Nanobody mutants against a Pop8-like domain protein

The target is the Ribonucleases P/MRP subunit Pop8-like domain-containing protein from Agaricaceae.

Target sequence: MYHYLRLRMFPPNKEALAVRKSISNALLQASGLSAERIFIDMLAIAGSGEECVLRVRSEDAPMVSTALISWEDGGKFSLVKESPFLPSLLAEPFLSGN

Starting nanobody, numbered sequentially along the chain: QVQLQESGGGLVQAGGSLRLSCAASGRTSNILYMGWFRKAPGKEREFVAAIELSSGSIYYADSVKGRFAFSRDNAKNTVYLQMNSLKPEDTAVYYCVALQLVPISPRFPLLIIYWGQGTQVTVSS

Predicted structure:
Amino acid sequence: MYHYLRLRMFPPNKEALAVRKSISNALLQASGLSAERIFIDMLAIAGSGEECVLRVRSEDAPMVSTALISWEDGGKFSLVKESPFLPSLLAEPFLSGN
Amino acid sequence: QVQLQESGGGLVQAGGSLRLSCAASGRTSNILYMGWFRKAPGKEREFVAAIELSSGSIYYADSVKGRFAFSRDNAKNTVYLQMNSLKPEDTAVYYCVALQLVPISPRFPLLIIYWGQGTQVTVSS
Repeated sequence: MYHYLRLRMFPPNKEALAVRKSISNALLQASGLSAERIFIDMLAIAGSGEECVLRVRSEDAPMVSTALISWEDGGKFSLVKESPFLPSLLAEPFLSGN
Repeated sequence: QVQLQESGGGLVQAGGSLRLSCAASGRTSNILYMGWFRKAPGKEREFVAAIELSSGSIYYADSVKGRFAFSRDNAKNTVYLQMNSLKPEDTAVYYCVALQLVPISPRFPLLIIYWGQGTQVTVSS
């Protein structure tokens, strides 16, 4: 059903719209116009801007993670952890920002 | 907007049991998960157990699986953690948590984490 991706961002970025734009651009680079059919919910950005948490459909998770880790223009992403169960994914820094 | 009220902590000898409870009040719509994290001295806060409220699915950290049992009552606003076969390593402040999504826009649901004040669990050997 859903899959959750915890991503590290280099450099850190606290601006949600900018992070969303980078994600959209990465998907467009990887998959062209078919990327527009991939639903991504951005659930959180850590207070430091070092990490974010995304929700995607389970079937899209491999493509989304691959597209993001391949993206290097204007910033980089790396996959910290993924899980079908959101609470188990949460750790510092997301806990300290609350 | 959501308040969490924990109870049930205390001092117990190794092998003993405690039951934690947590009641949510306030604007409780759109709560997706309720559960517990714990903070032991010298360690980061760690996930213990939680329920996804829509499905009733319950997940446990490996360190407590088989010893702790999660439940909720019919009111849906109160959850319980039955802690059995307690070990000194379970000593921590236990925090009730609720995860809510606030639909800011179709693709920007904001995750909000609510924390209780914590209840101390101390397991003596």

The structures here are computed models, and every outcome is a predicted change in binding, not a measured one.

1. The first mutant is L111->Y + I113->W, made on the starting nanobody, which serves as the first parent (the best design so far). For this binder, the pair is predicted to hinder binding, by a large margin. Both residues sit in CDR3. In the parent, L111 rests against the target's L43 and L86 and shares a backbone-to-backbone hydrogen bond with L43, while I113 only grazes the target's L90 and N98. In the mutant, neither Y111 nor W113 is placed with any confidence, so no new contact can be read from the model. One plausible reason is size: two bulky aromatic rings may not fit where two medium-sized aliphatic side chains did. The mutations come together, so neither can be blamed alone. The parent is unchanged.

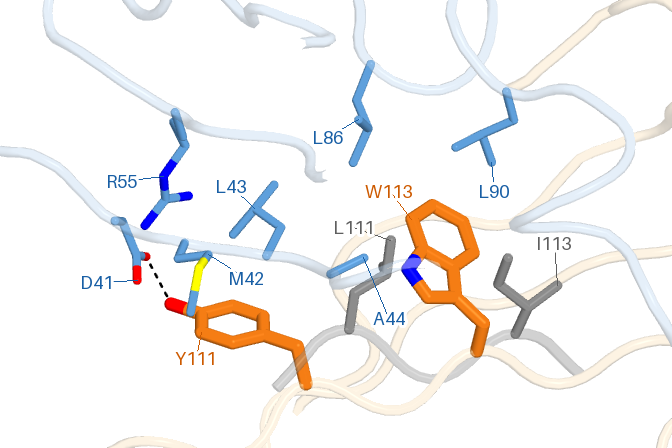
Close-up of L111->Y + I113->W with the old side chains in gray, the new ones in orange and the target's residues, including L43, L86 and L90, in blue. These views use one predicted model apiece and draw its polar contacts as dashes; only those that persist from model to model count as bonds in the text.

2. The next mutant changes only the first of those positions: L111->R. This variant is annotated, by prediction, as strongly affinity-lowering. The parent's leucine is a greasy side chain set against two greasy target residues, L43 and L86. The arginine that replaces it is long and positively charged, and the model cannot settle on a position for it. The likely reason is polarity: a charged group gains little from leucine neighbors and pays a price for leaving water. The parent still carries L111.

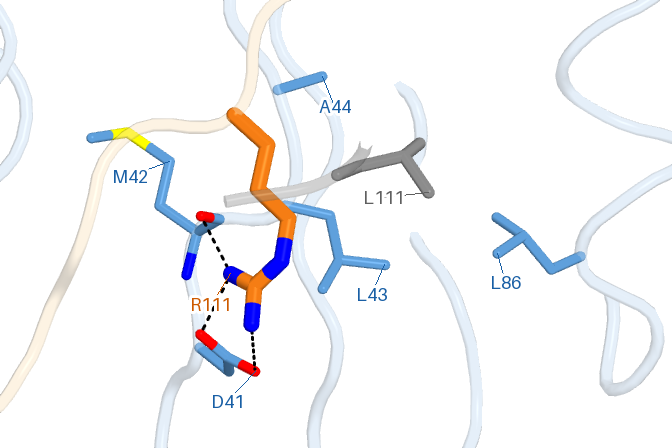
Close-up of L111->R, with the target's L43 and L86 among the residues drawn.

3. This mutant is R107->G, also in CDR3. The variant's engagement with the target likely intensifies, a plain predicted gain, so G107 is carried forward in a new parent. Before the mutation, R107 makes only slight contact with the target's R20. Afterwards, the backbone of G107 hydrogen-bonds to R20 and also pairs with the backbone of the target's M42. There is a cost nearby: L111 loses its backbone bond to L43 and its contacts with L43 and L86. A reasonable inference is that removing a positive charge from beside the target's own positive R20 relieves a mismatch.

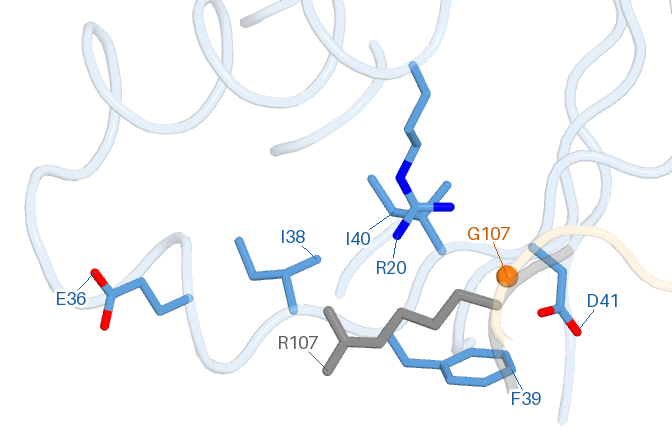
Close-up of R107->G, with the target's R20 and D41 among the residues drawn.

4. On the new parent, the mutation is I113->V, near the end of CDR3. So, the I113->V variant versus the parent: the variant is predicted to bind more weakly. I113 lightly touches the target's L90, F94 and N98. V113 is just as light a neighbor, touching F94, G97 and N98 but no longer L90. Elsewhere, the side chain of the binder's W115 picks up a hydrogen bond to the backbone of the target's L95, which evidently does not make up the difference in the prediction. The shorter side chain may simply cover less of this greasy edge. The parent keeps I113.

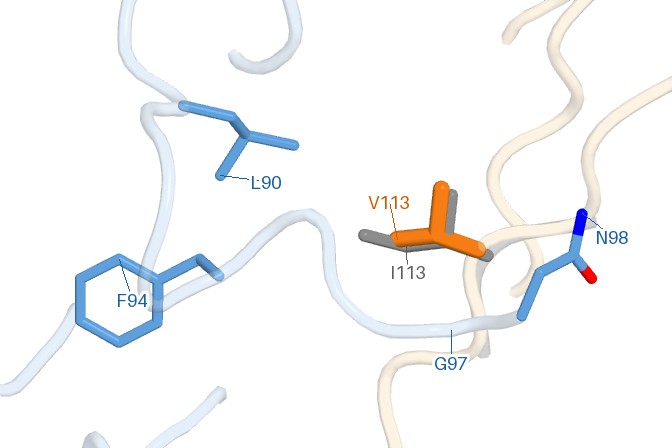
Close-up of I113->V, with the target's L90, F94, G97 and N98.

5. Here two mutations are made together, A50->F in CDR2 and G107->Y in CDR3. The pair is predicted to leave binding to the target about unchanged. F50 touches the same target residues as A50 did, F85 and P87, despite being much larger. Y107 gives up the glycine's backbone bonds to R20 and M42 and leans on the target's L17 instead. Around them, L111 regains its backbone bond to L43 and its contacts with L43 and L86, while Y33 loses a hydrogen bond to the target's Y4, F47 loses P87 and L101 loses L43. Gains and losses appear to offset one another, though the pair cannot show what either mutation does alone. Neither is carried forward.

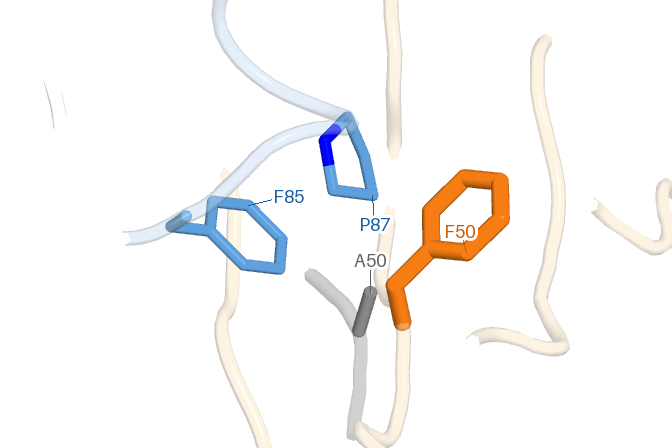
Close-up of A50->F, with the target's F85 and P87.

6. The mutation is I112->F, in CDR3 between two residues already tested. For this binder, I112->F is predicted to hinder binding. I112 has only a faint contact with the target's N98, and F112 has no lasting contact with the target at all. L111 gains contacts with L43 and L86, but the framework side of the interface thins out: F37 and R45 both lose the target's L95, and F47 loses S88. The larger ring finds no partner of its own, and its bulk may disturb its surroundings. The parent keeps I112.

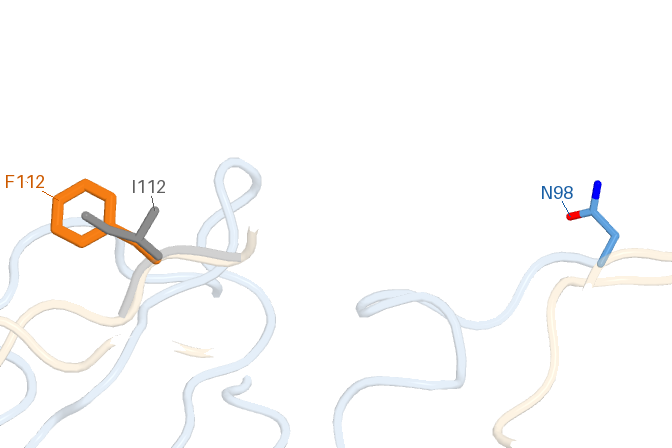
Close-up of I112->F, with the target's N98.

7. The mutation is Y59->T, in CDR2. The variant is annotated, by prediction, as roughly affinity-preserving. Y59 rests on the target's F85, and the much smaller T59 still does. No other contact changes are seen. The result suggests that the tyrosine's ring and its hydroxyl add little here beyond what a small side chain provides. A tie does not replace the parent, so Y59 stays.

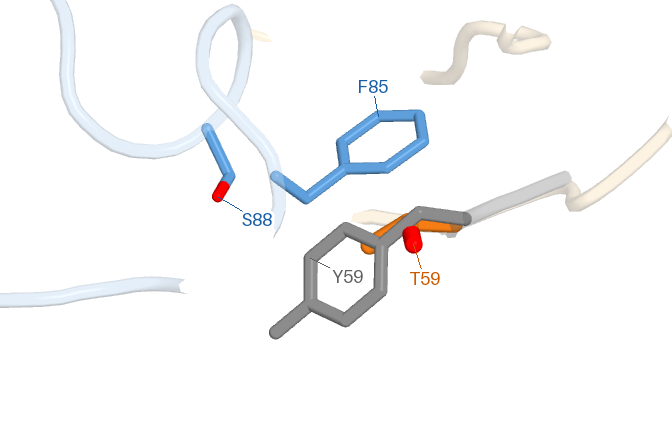
Close-up of Y59->T, with the target's F85 and S88.

8. Two neighbors in CDR3 change together: G107->S + F108->L. This variant's engagement with the target likely fades, and badly. In the parent, G107 holds R20 and M42 through its backbone, and F108 lies among the target's A16, L17, R20 and M42. S107 only skims R20, and L108 keeps no lasting contact. L111 recovers its backbone bond to L43 and a contact with L86, while Y33 loses its hydrogen bond to Y4. A likely factor is the loss of the broad aromatic ring at 108, which leucine does not replace, but the share of each mutation is unknown. The parent keeps G107 and F108.

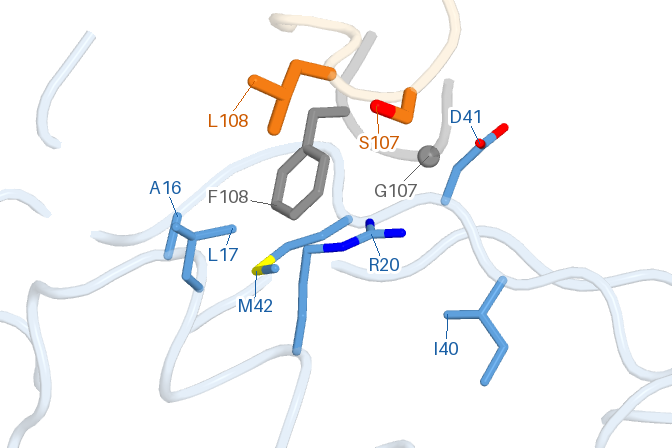
Close-up of G107->S + F108->L, with the target's A16, L17, R20 and M42 among the residues drawn.

9. This mutant combines Y33->F in CDR1 with Y59->A in CDR2. So, the double variant versus the parent: the variant is predicted to bind tighter, a plain gain, and both mutations go into the new parent. Y33 touches the target's F85, L86 and P87 and hydrogen-bonds to Y4. F33 keeps the first three and trades the hydrogen bond for direct contact with Y4. A59 still reaches F85, as the tyrosine did. Nearby, S57 gains F85 and L111 gains L86, while F47 and A50 let go of F85. A purely greasy ring at 33 plausibly suits this mostly greasy patch, but the gain belongs to the pair, since neither mutation is tested alone.

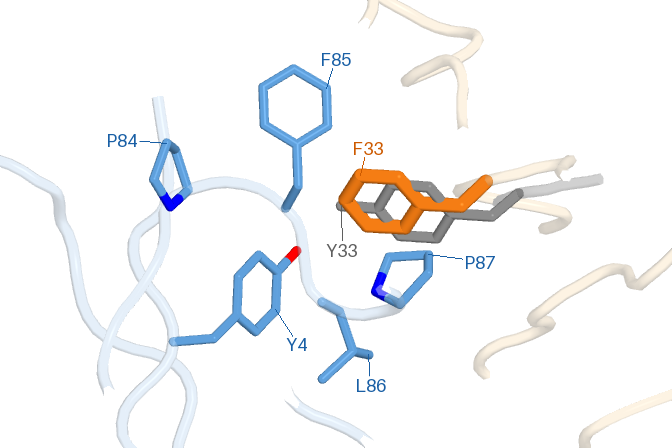
Close-up of Y33->F, with the target's Y4, F85, L86 and P87 among the residues drawn.

10. The mutation is I58->M, in CDR2. It is predicted to leave binding to the target about unchanged. I58 sits at the margin of the interface, with a light touch on the target's F85, and M58 has the same light touch. One greasy side chain replaces another of similar size, so a small effect is what simple chemistry would suggest. The parent keeps I58.

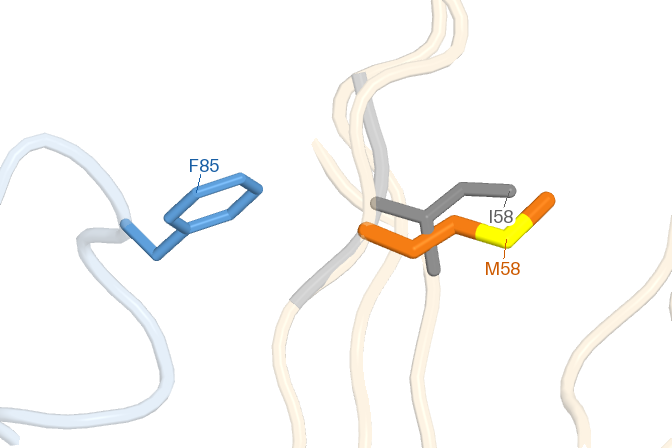
Close-up of I58->M, with the target's F85.

11. The mutation is L111->I, a return to the middle of CDR3. For this binder, L111->I is predicted to hinder binding. In the current parent, L111 leans on the target's L86. I111 keeps that contact and adds L43, so on paper it touches more of the target, not less. The contacts therefore do not explain the result. The two side chains are equally greasy and differ only in where they branch, so shape may matter here, but that is a guess. The parent keeps L111.

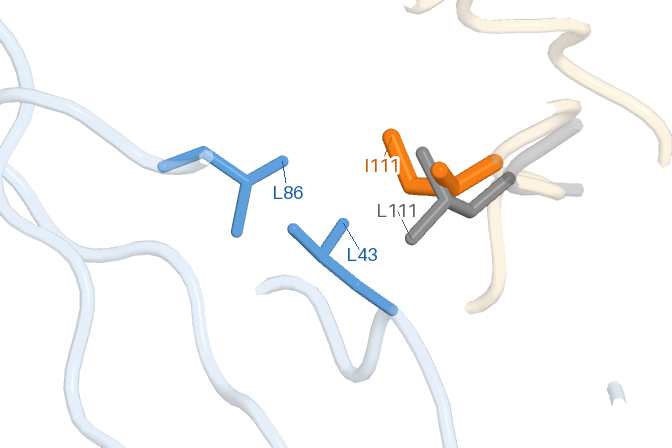
Close-up of L111->I, with the target's L43 and L86.

12. This mutant pairs F33->H in CDR1 with E52->V in CDR2. The variant is annotated, by prediction, as strongly affinity-lowering. F33 touches the target's Y4, F85, L86 and P87; H33 keeps all but Y4. E52 makes slight contact with the target's M1 and F85, whereas V52 settles more firmly on F85. Histidine is more polar than phenylalanine, which may suit this greasy patch less well. With both positions changed, the loss cannot be assigned to one of them. The parent keeps F33 and E52.

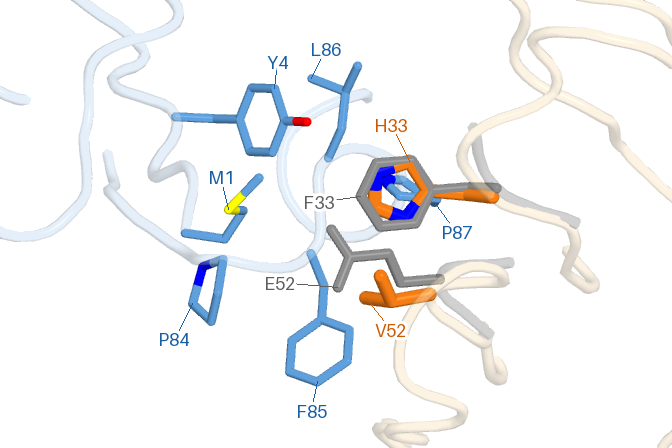
Close-up of F33->H + E52->V, with the target's M1, Y4, F85, L86 and P87 among the residues drawn.

13. The mutation is L32->R, in CDR1. The variant's engagement with the target likely remains about steady. L32 lightly touches the target's Y4 and R55. R32 lies against the target's Y2 instead, but its positive charge comes close to the positive R55. The backbone of G107 also gains a hydrogen bond to R20. The new contacts may be offset by the like charges near R55, which would fit a result close to even. The parent keeps L32.

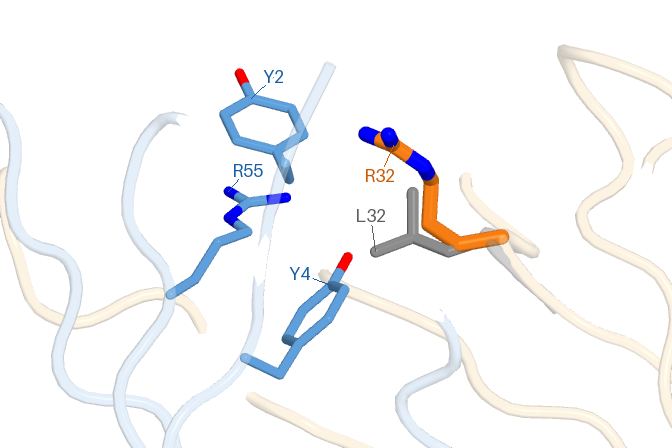
Close-up of L32->R, with the target's Y2, Y4 and R55.

14. The mutation is E52->I, now alone in CDR2. So, the E52->I variant versus the parent: the variant is predicted to bind far more weakly. E52 has only a slight touch on M1 and F85, while I52 sits squarely on F85. G107 also gains a backbone bond to R20. Against that, F37 and R45 lose the target's L95, and R45 loses its salt bridge with the target's E92. The local contact looks better, so the drop more likely reflects the lost framework contacts, though why a change at 52 should disturb them is not clear from the model. The parent keeps E52.

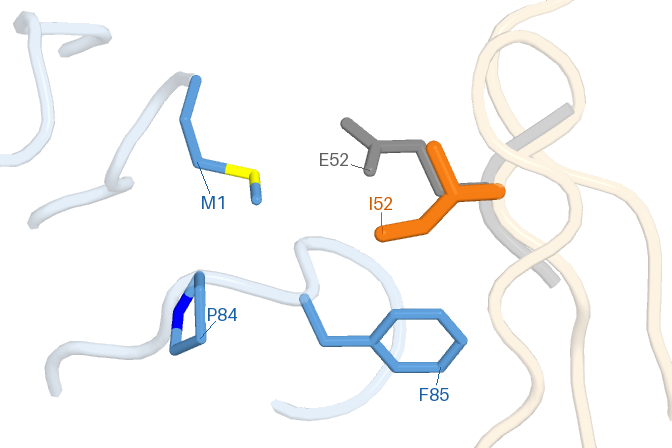
Close-up of E52->I, with the target's M1, P84 and F85.

15. The mutation is L101->A, in CDR3. It is predicted to weaken binding to the target by a large margin. L101 lies against the target's L43 and R55, and A101 is too short to hold either. R45 also loses L95, and L111 loses L86. The simplest reading is that cutting the side chain back removes greasy contact that nothing else replaces. The parent keeps L101.

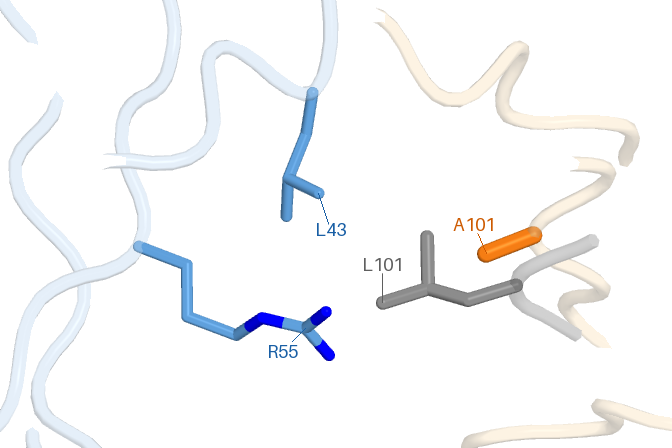
Close-up of L101->A, with the target's L43 and R55.

16. Two aromatic positions change together: F33->Q in CDR1 and F108->Q in CDR3. For this binder, the pair is predicted to hinder binding severely. F33 covers Y4, F85, L86 and P87 on the target, and F108 covers A16, L17, R20 and M42. The model places neither glutamine reliably. Both mutations swap a greasy ring for a polar chain, a poor match for surroundings that are largely greasy. How the loss divides between them is unknown. The parent keeps both phenylalanines.

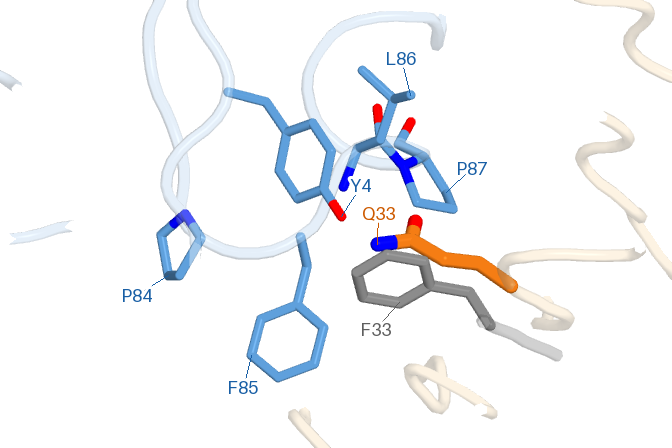
Close-up of F33->Q, with the target's Y4, F85, L86 and P87 among the residues drawn.

17. The mutation is G107->N, in CDR3. The variant is annotated, by prediction, as affinity-lowering. G107 pairs backbone to backbone with the target's M42. N107 loses that bond and leans on L17. Its neighbors shift as well: the backbone of P106 now bonds to R20, and P109 reaches A44 and I45, but L101 loses L43 and F108 loses A16 and L17. A polar side chain beside L17 seems a poor exchange for the glycine's backbone bond and the greasy contacts around it. The parent keeps G107.

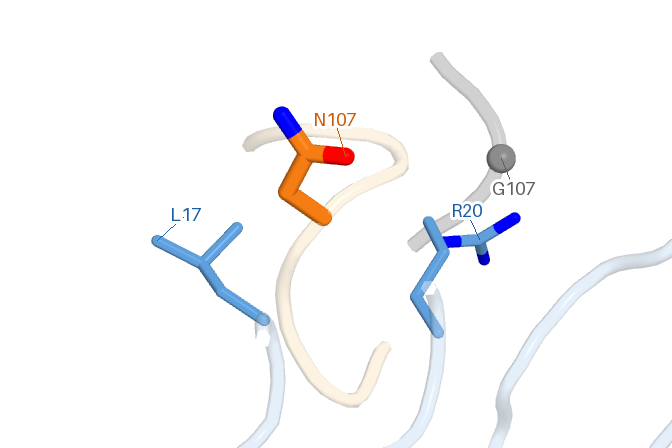
Close-up of G107->N, with the old binder laid onto the new pose and the target's L17 and R20 drawn.

18. This mutant combines A59->Y in CDR2 with P109->R in CDR3. The variant's engagement with the target likely fades. Y59 touches F85, just as A59 does. P109 rests on the target's D41 and L43; R109 keeps D41, adds a salt bridge to it and a backbone-to-backbone bond with M42, but loses L43 and comes near the positive R55. Elsewhere, A50 gains F85, G107 gains a backbone bond to R20 and L111 trades L86 for L90, while S57 loses F85. Like charges near R55 may undercut the new salt bridge, but the two mutations are not separated. The parent keeps A59 and P109.

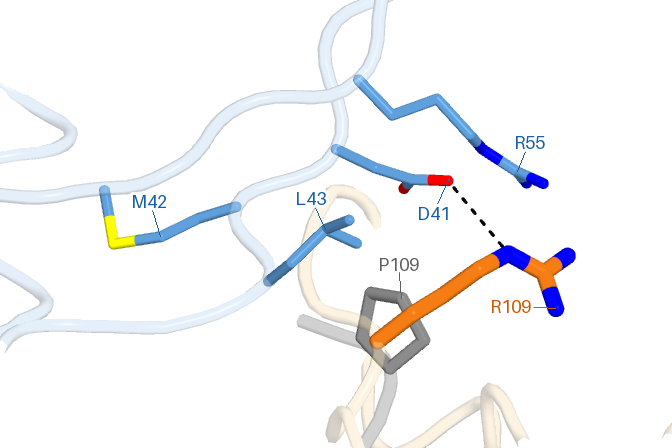
Close-up of P109->R, with the target's D41, M42, L43 and R55.

The best design overall is the parent from mutant 9, which carries R107->G, Y33->F and Y59->A. It is predicted to bind far better than the starting nanobody, and its modelled interface is confident.

Final design: QVQLQESGGGLVQAGGSLRLSCAASGRTSNILFMGWFRKAPGKEREFVAAIELSSGSIAYADSVKGRFAFSRDNAKNTVYLQMNSLKPEDTAVYYCVALQLVPISPGFPLLIIYWGQGTQVTVSS

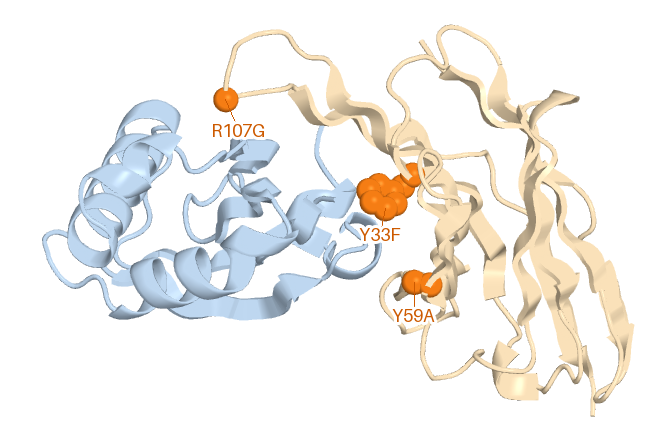
The whole final complex, with the target in pale blue, the binder in pale orange and the side chains that differ from the start as orange spheres.

What this target wants from a binder

The predictions favor a greasy core. The target offers F85, L86 and P87, with L43, L90 and L95 around them, and the binder meets them with F33, L99, L101, L111 and its framework residues. L101 should stay large and greasy, since alanine costs a great deal. L111 should stay leucine: arginine is far worse, and even isoleucine is worse. At 33, phenylalanine is the safest choice, although its gain came with a change at 59, and the losses with histidine and glutamine also came in pairs. F108 fills a pocket of contacts around A16, L17, R20 and M42; leucine and glutamine there both accompany large losses, again in pairs.

At 107, glycine is favored. Arginine and asparagine are each predicted to be worse, serine fails alongside a change at 108, and tyrosine only breaks even alongside one at 50. Near the target's R20 and R55, added positive charge is a risk, though L32->R is roughly neutral. Proline at 109 remains the better-supported choice, as arginine was tried only in a pair.

E52 should stay, even though it touches little: isoleucine alone is far worse, and greasy contact with F85 does not rescue it. Isoleucine is also preferred at 112 and 113 over the single replacements tried. Positions 32, 58 and 59 look more forgiving, and at 59 a small side chain is enough. The framework residues F37, E44, R45, F47 and W115 were never mutated, but they hold P87, S88, E92 and L95 in the final model, so they are best left alone.